The target was a DUF2283 domain-containing protein from the SAR202 cluster, possibly one domain of it: MKITYDQETDTITIRFKDVLVSESDELQEGMVADFDGEGNIVGLEIFEASKRVTQPQNLIFESKGHPVSGSAAA

The starting binder was an antibody Fv with a heavy chain (HC) and a light chain (LC): VH: QVQLQQSGTELKKPGASVKISCKATGYDITIFSMEWIKQRPGHGLEWIGEIDPEDDETNYNENFKGKATFTANTSSNTVYMQLSSLTSEDSAVYYCARILGGGHIIYWGQGTLVTVSA VL: DIVMTQSQKFMSTSVGDRVSVTCKASQNVAFHLAWYQEKPGQSPKTLIYSIKQRASGVPDRFTGSASGTDFTLTITNVQSEDLAEYFCQQSVQYPHTFGGGTKLEIK

Here is the predicted structure of the unmutated complex.
Amino acid sequence: MKITYDQETDTITIRFKDVLVSESDELQEGMVADFDGEGNIVGLEIFEASKRVTQPQNLIFESKGHPVSGSAAA
Amino acid sequence: QVQLQQSGTELKKPGASVKISCKATGYDITIFSMEWIKQRPGHGLEWIGEIDPEDDETNYNENFKGKATFTANTSSNTVYMQLSSLTSEDSAVYYCARILGGGHIIYWGQGTLVTVSA
Amino acid sequence: DIVMTQSQKFMSTSVGDRVSVTCKASQNVAFHLAWYQEKPGQSPKTLIYSIKQRASGVPDRFTGSASGTDFTLTITNVQSEDLAEYFCQQSVQYPHTFGGGTKLEIK
């Protein structure tokens, strides 16, 4: 998963999967989602991001809890 | 300010090769992919392909496979396109262009004129 | 390949007018549609991306819209500096393709 912020265009881009885009839909003003041929989300763009998210240049990623594989904790 | 500065005009003979540079300032080239565009006089614009300088992944238009080769030097913040086995059909202006993660071109280089003549 | 068609190669208008440049895609391009301006002696410049998003520094008189696979760049209150060639492009799938261009003359 790759997340970028371009300050000059004020655009956040999130790429969930590196696959072909089949369709897009504007979920709300300034938020466009990309989907593959099976209807799975593969990307998201947030335009005018400074008006839509808090501090678009500042990403906090926290990984909490145990990884879950199948139905068993190792 | 993001700026893409291309190398200067090239005058070449058929059969030669040429390497065009595209130096970026104002951002790190590993963040966004770079595309290359061909424009011939009286013709429109033609997408040659793109390179992701982070991992050197390339995507070429089928019409340019074997003709164009993209490389990147992240330490100099520069992307290159080499055109091989030049013919008169390769005479054109070539642009580098930086895209957003969604594939939209936002910045264009100033263009590099390549002229191929016997 | 997706074919992008700009049926009018030349258009003429006057300062203060409204003009619309059209572009038709041969199939669905989703929101991956952009407009570029190429003024004489200059490289192309991005005007609009994602159908209707204005690039930085682009005046409000430039707007983008779509109806299915028909796309429109509308210029209101045309100015003399709008003398240029305008290209559409799809970037939904490889190879990315451009329209043939529309040259706008200002009287």
């Amino acid at each position: 998963m790759k997340i970028t912020y371009d300050q000059e265009t004020d655009t956040i881009t999130i790429r969930f999967k590196d696959v072909l885009v089949s369709e897009s839909d504007e979920l709300q003003e300034g938020m466009v989602a990309d989907f593959d041929g099976e209807g799975n989300i593969v990307g998201l763009e947030i335009f005018e991001a400074s008006k839509r998210v808090t501090q678009p240049q500042n990403l906090i990623f926290e990984s909490k809890g145990h990884p879950v594989s199948g139905s068993a904790a190792a | 300010q993001v700026q893409l500065q291309q190398s200067g005009t090239e005058l070449k003979k058929p059969g030669a090769s040429v390497k065009i540079s595209c130096k970026a300032t104002g951002y790190d080239i590993t963040i966004f992919s770079m595309e290359w565009i061909k424009q011939r006089p009286g013709h429109g614009l033609e997408w040659i392909g793109e390179i992701d300088p982070e991992d050197d992944e390339t995507n070429y238009n089928e019409n340019f496979k074997g003709k164009a080769t993209f490389t990147a030097n992240t330490s100099s913040n520069t992307v290159y396109m080499q055109l091989s086995s030049l013919t008169s059909e390769d005479s054109a202006v070539y642009y580098c262009a930086r895209i957003l993660g969604g594939g939209h071109i936002i910045y264009w280089g100033q263009g590099t004129l390549v002229t191929v003549s016997a | 390949d997706i074919v992008m068609t700009q049926s009018q190669k030349f258009m003429s208008t006057s300062v203060g007018d409204r003009v619309s440049v059209t572009c038709k895609a041969s199939q669905n391009v989703a929101f991956h549609l952009a407009w570029y301006q190429e003024k004489p002696g200059q490289s192309p410049k991005t005007l609009i991306y994602s159908i209707k998003q204005r690039a930085s520094g682009v005046p409000d008189r430039f707007t983008g819209s779509a109806s299915g696979t028909d796309f429109t760049l509308t210029i209101t209150n045309v100015q003399s500096e709008d003398l240029a060639e305008y290209f559409c492009q799809q970037s939904v799938q490889y190879p990315h393709t451009f329209g043939g261009g529309t040259k706008l003359e200002i009287k």

The site lay mostly on the target's strands and was rich in acidic residues. The heavy chain covered a stretch from target Lys2 to Thr11 and reached Glu45, while the light chain lay against target Val21 to Glu26, along with Glu29, Val32, Asp34 and Phe47. Residues are numbered sequentially along each chain, and binder residues are marked HC or LC. All structures and effects described here were computed from models of the interface, not measured.

## Mutant 1

Tryptophan in place of HC Phe32, with arginine in place of LC His32, ranked worse than the starting design, the first incumbent. The phenylalanine had rested against target Thr4 and Asp6, and the histidine had hydrogen-bonded to target Asp34. The mutant could not be placed reliably; either larger side chain may have crowded the interface.

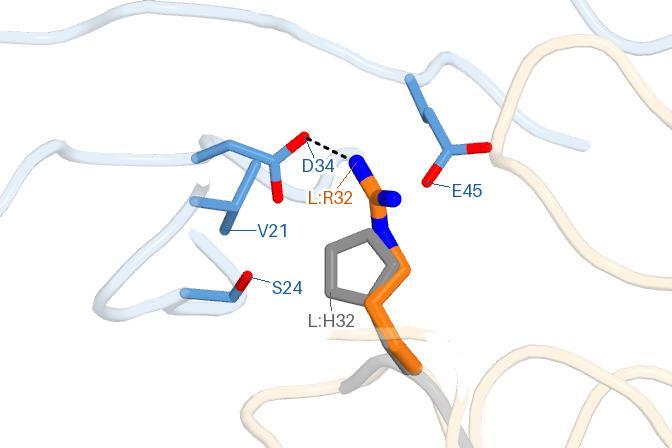
Arginine (orange) in place of LC His32 (gray), with target Val21, Ser24, Asp34 and Glu45 (blue). Throughout, dashed lines are the polar contacts of just the one model drawn; the description keeps to bonds found in a majority of the models.

## Mutant 2

Glutamate in place of HC Ile31 was predicted to weaken binding. The isoleucine had packed against target Thr4 while its backbone hydrogen-bonded to target Lys2. No dependable pose emerged, but a carboxylate may have been a poor substitute for that packing, despite the nearby lysine.

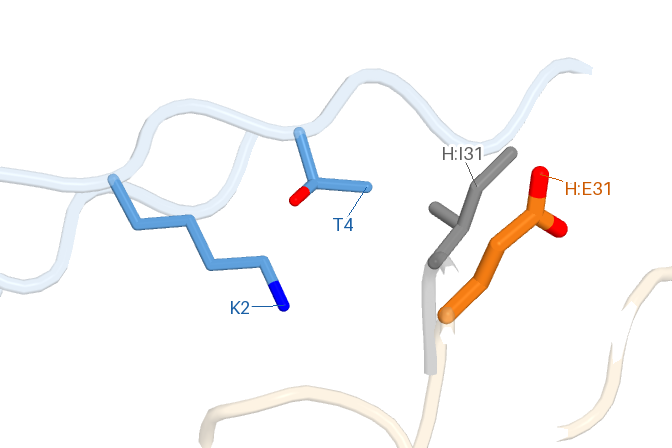
Glutamate in place of HC Ile31, with target Lys2 and Thr4.

## Mutant 3

Asparagine in place of HC Arg98 was predicted to be strongly deleterious. The arginine, in CDR-H3, had formed a salt bridge with target Asp6. The new contacts were uncertain, but a short, neutral amide cannot supply that charge pairing.

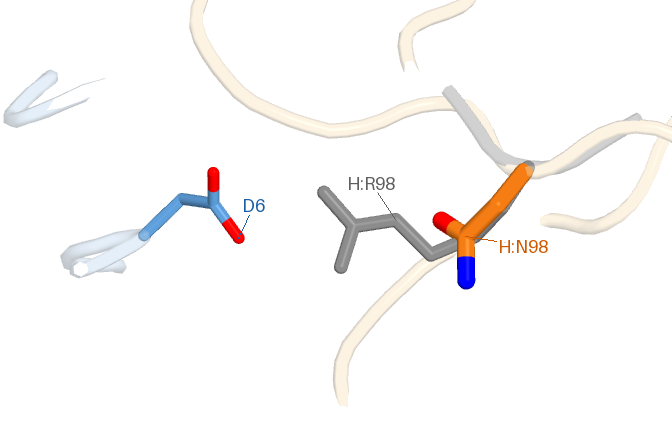
Asparagine in place of HC Arg98, overlaid on the incumbent's pose beside target Asp6.

## Mutant 4

With glutamine in place of HC Ile106, the design ranked far worse. The isoleucine had lain against target Thr9, and the mutant had no convincing bound arrangement. Threonine offers a methyl group as well as a hydroxyl, so a branched hydrocarbon may have suited it better than a flexible amide.

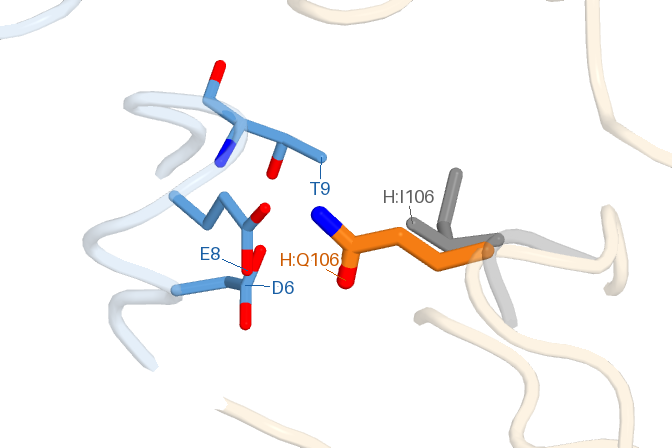
Glutamine in place of HC Ile106, overlaid on the incumbent's pose beside target Asp6, Glu8 and Thr9.

## Mutant 5

Leucine in place of HC Arg98 underperformed badly in silico. Leucine cannot form the salt bridge to target Asp6, and its placement was unresolved. Since polar and nonpolar replacements both fared poorly, arginine's charge and reach were probably what mattered.

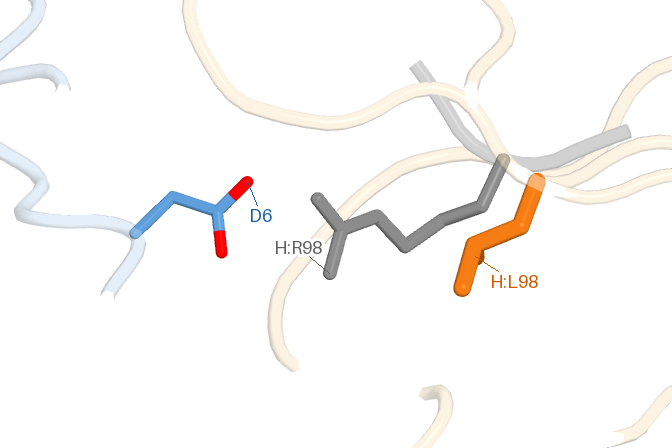
Leucine in place of HC Arg98, with target Asp6.

## Mutant 6

Asparagine in place of HC Tyr107 was predicted to be beneficial, and this mutant became the incumbent. The tyrosine had both packed against and hydrogen-bonded to target Glu8. Asparagine kept only the hydrogen bond, but HC Arg98 gained a second salt bridge, to that same glutamate. Removing the ring may have let the two charges approach, an example of a substitution acting through a neighbour.

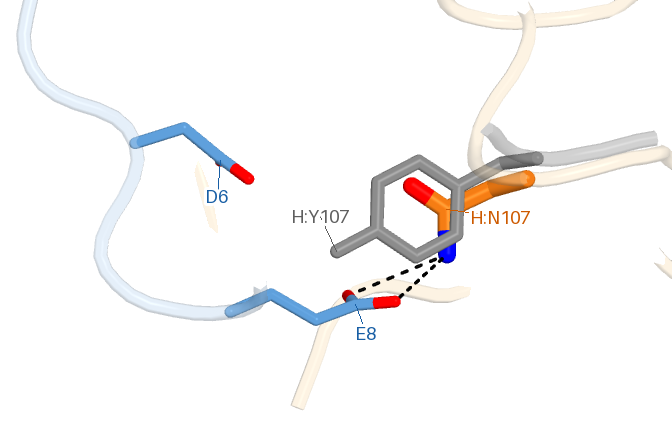
Asparagine in place of HC Tyr107, with target Asp6 and Glu8.

## Mutant 7

Glycine in place of LC Ala30, with histidine in place of LC Ser56, outperformed the incumbent in silico, and both were carried forward. The alanine's packing against target Ser24 dwindled to a slight touch, while LC Phe31 gained a backbone hydrogen bond to that serine. LC residue 56 only grazed target Glu8 before and after. Glycine may have let CDR-L1 settle differently, although neither substitution was tested alone.

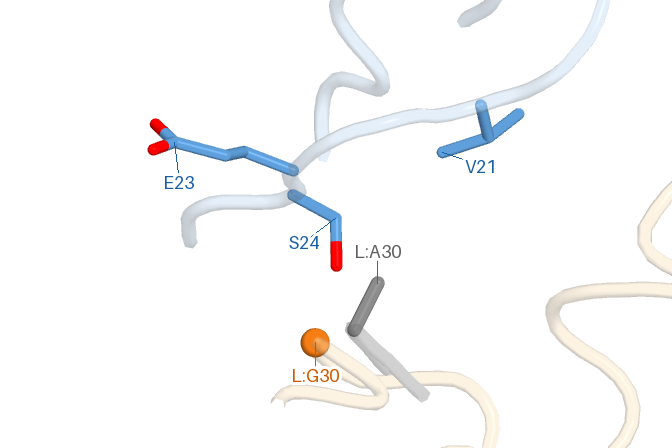
Glycine in place of LC Ala30, with target Val21, Glu23 and Ser24.

## Mutant 8

Arginine in place of HC Gly102 and leucine in place of LC Phe31 were together predicted to weaken binding greatly. The glycine had skimmed target Thr13 and Glu45, and the phenylalanine had covered target Ser24, Asp25, Glu26 and Val32. No reliable pose was found. Arginine may have lacked room, compounding the loss of the ring.

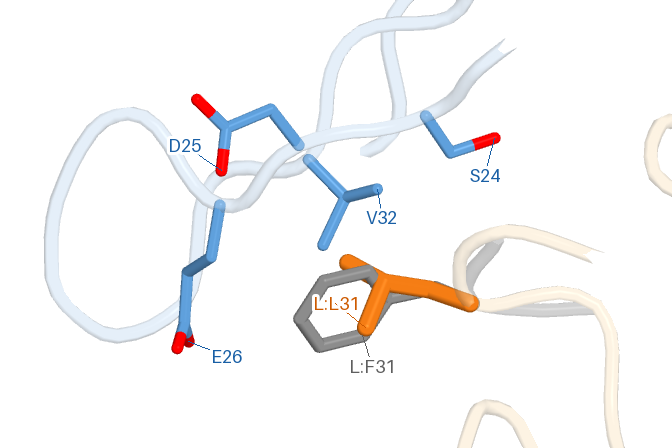
Leucine in place of LC Phe31, with target Ser24, Asp25, Glu26 and Val32.

## Mutant 9

Lysine in place of HC Gly101, with phenylalanine in place of LC His32, ranked far worse. The glycine's backbone had hydrogen-bonded to target Arg15, and the histidine to target Asp34. The new geometry was uncertain, but lysine might repel that arginine, and a phenyl ring cannot donate a hydrogen bond. Either could have been responsible.

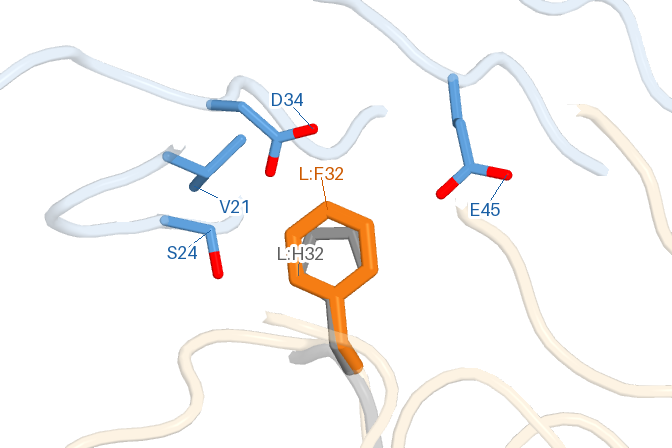
Phenylalanine in place of LC His32, overlaid on the incumbent's pose beside target Val21, Ser24, Asp34 and Glu45.

## Mutant 10

The pairing of histidine in place of HC Arg98 with lysine in place of LC His32 was predicted to be highly deleterious. Lysine exchanged the hydrogen bond to target Asp34 for salt bridges to Asp34 and Glu45, and packed against target Ser24. However, HC His98 made no lasting contact, forfeiting the bridges to target Asp6 and Glu8. Packing also disappeared between LC Tyr49 and target Thr9, and between LC Val92 and target Val21. The new charge pairs apparently could not offset these losses.

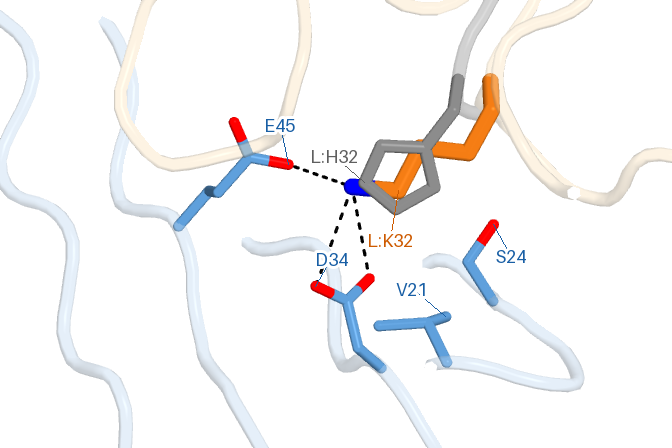
Lysine in place of LC His32, with target Val21, Ser24, Asp34 and Glu45.

## Mutant 11

Leucine in place of LC Phe31, now alone, underperformed in silico. It kept the backbone hydrogen bond to target Ser24 and the packing against Ser24, Asp25, Glu26 and Val32, so the contacts did not explain the decline. A flat ring may simply have fitted the strand surface more closely.

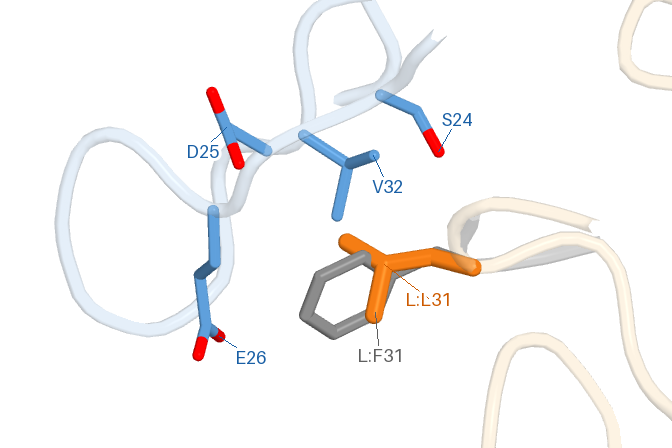
Leucine in place of LC Phe31, with target Ser24, Asp25, Glu26 and Val32.

## Mutant 12

When valine in place of HC Phe32 accompanied leucine in place of LC Phe31, the mutant ranked far worse. Valine lost the packing against target Thr4 and Asp6, leucine retained only its packing against target Ser24 and Val32, and HC His104 lost its hydrogen bond to target Glu45. Leucine alone had cost less, suggesting that valine added to the damage.

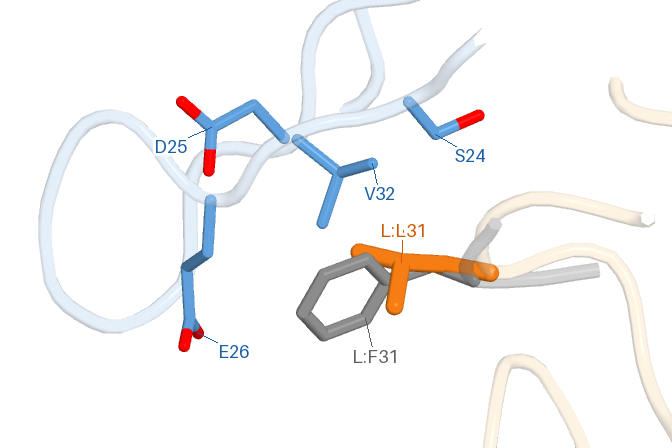
Leucine in place of LC Phe31, beside target Ser24, Asp25, Glu26 and Val32.

## Mutant 13

Threonine in place of HC Ile99, with isoleucine in place of LC Val92, was predicted to strengthen binding and gave the new incumbent. HC residue 99 had no persistent target contact in either form, and LC residue 92 packed against target Val21 in both. Fuller packing or an indirect effect on CDR-H3 was possible, but the contacts did not reveal which substitution helped.

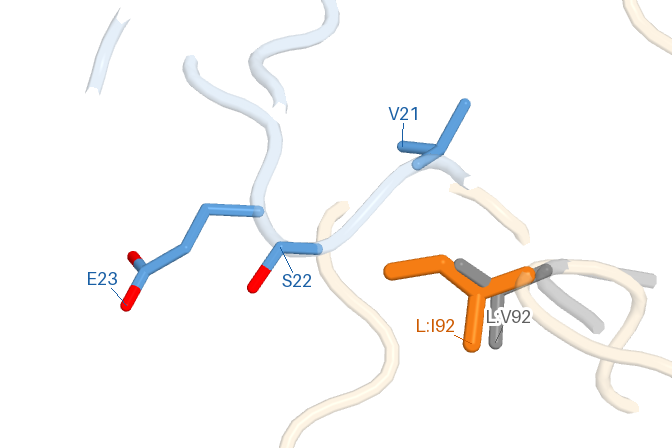
Isoleucine in place of LC Val92, with target Val21, Ser22 and Glu23.

## Mutant 14

Leucine in place of LC Ile92 was predicted to be neutral, so isoleucine stayed. Leucine preserved the packing against target Val21 and also reached target Ser22. The position seemed to accept either isomer, and the extra contact brought no evident gain.

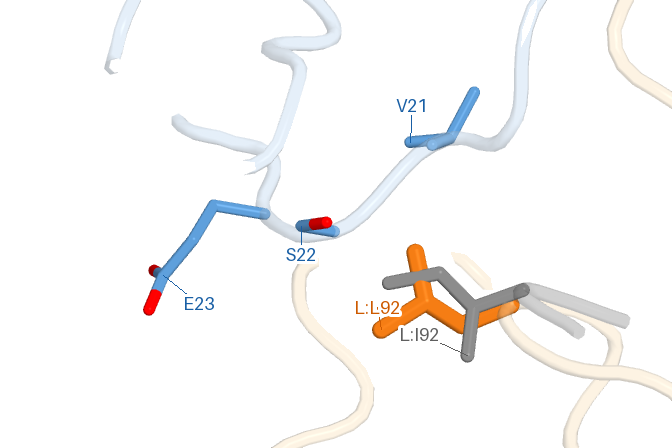
Leucine in place of LC Ile92, with target Val21, Ser22 and Glu23.

## Mutant 15

Tyrosine in place of HC Thr30, with serine in place of HC Asn107, ranked worse than the incumbent. HC residue 30 only brushed target Lys2 in either form, whereas serine lost the hydrogen bond to target Glu8. Serine was plausibly too short, though its effect was not isolated.

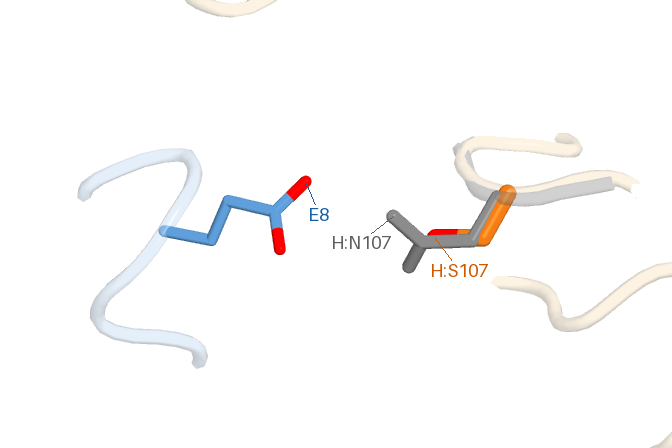
Serine in place of HC Asn107, with target Glu8.

## Mutant 16

Threonine in place of HC Ile31 ranked about level with the incumbent and was not adopted. The backbone hydrogen bond to target Lys2 survived, while packing against target Thr4 disappeared. That packing thus seemed dispensable, and glutamate's earlier penalty here more likely reflected its charge or shape.

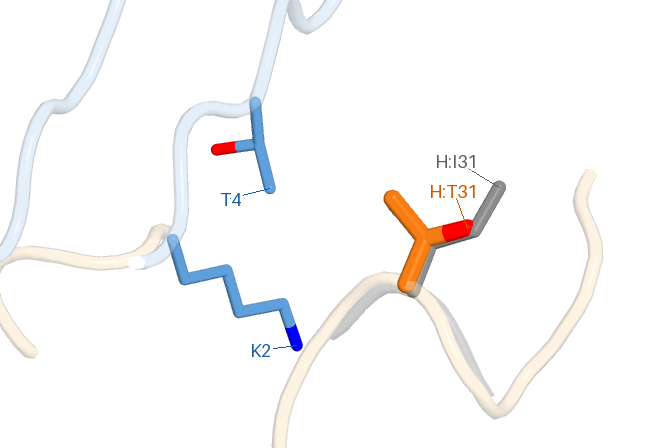
Threonine in place of HC Ile31, with target Lys2 and Thr4.

## The final design

The best design was mutant 13: VH: QVQLQQSGTELKKPGASVKISCKATGYDITIFSMEWIKQRPGHGLEWIGEIDPEDDETNYNENFKGKATFTANTSSNTVYMQLSSLTSEDSAVYYCARTLGGGHIINWGQGTLVTVSA VL: DIVMTQSQKFMSTSVGDRVSVTCKASQNVGFHLAWYQEKPGQSPKTLIYSIKQRAHGVPDRFTGSASGTDFTLTITNVQSEDLAEYFCQQSIQYPHTFGGGTKLEIK

It differed from the start in carrying HC Thr99 and Asn107 and LC Gly30, His56 and Ile92. It ranked far better than the starting design, and its interface was predicted with moderate confidence.

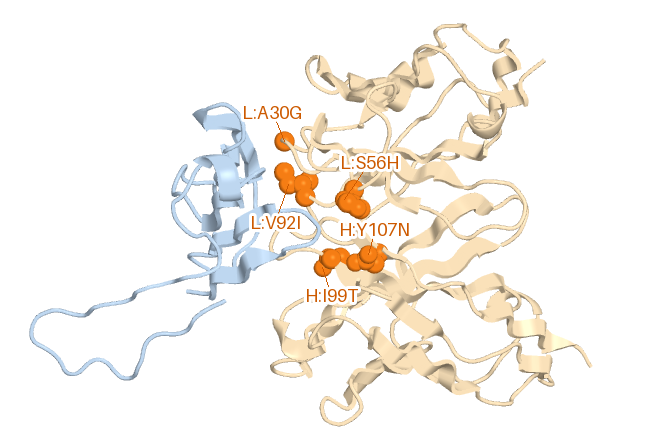
The final complex, with the target pale blue, the binder pale orange and the side chains that differ from the start as orange spheres.

The predictions favored a binder that met this acidic surface with well-placed positive charges and hydrogen-bond donors. The clearest case was HC Arg98, bridging target Asp6 and Glu8, supported by a compact HC Asn107 that still reached the glutamate. They also favored an aromatic ring at LC 31, a nonpolar side chain at HC 106, and isoleucine or leucine at LC 92. Paired substitutions gave weaker support to HC Phe32, LC His32 and LC Gly30. The salt bridges from HC Glu54 to target Lys2 and from LC Lys52 to target Glu26 and Glu29 persisted but were never tested.

The models argued against replacing HC Arg98, shrinking the two phenylalanines or putting glutamate at HC 31. Less certainly, they disfavored long basic side chains in place of HC Gly101 or Gly102: even on an acidic target, added positive charge did not by itself improve predicted binding.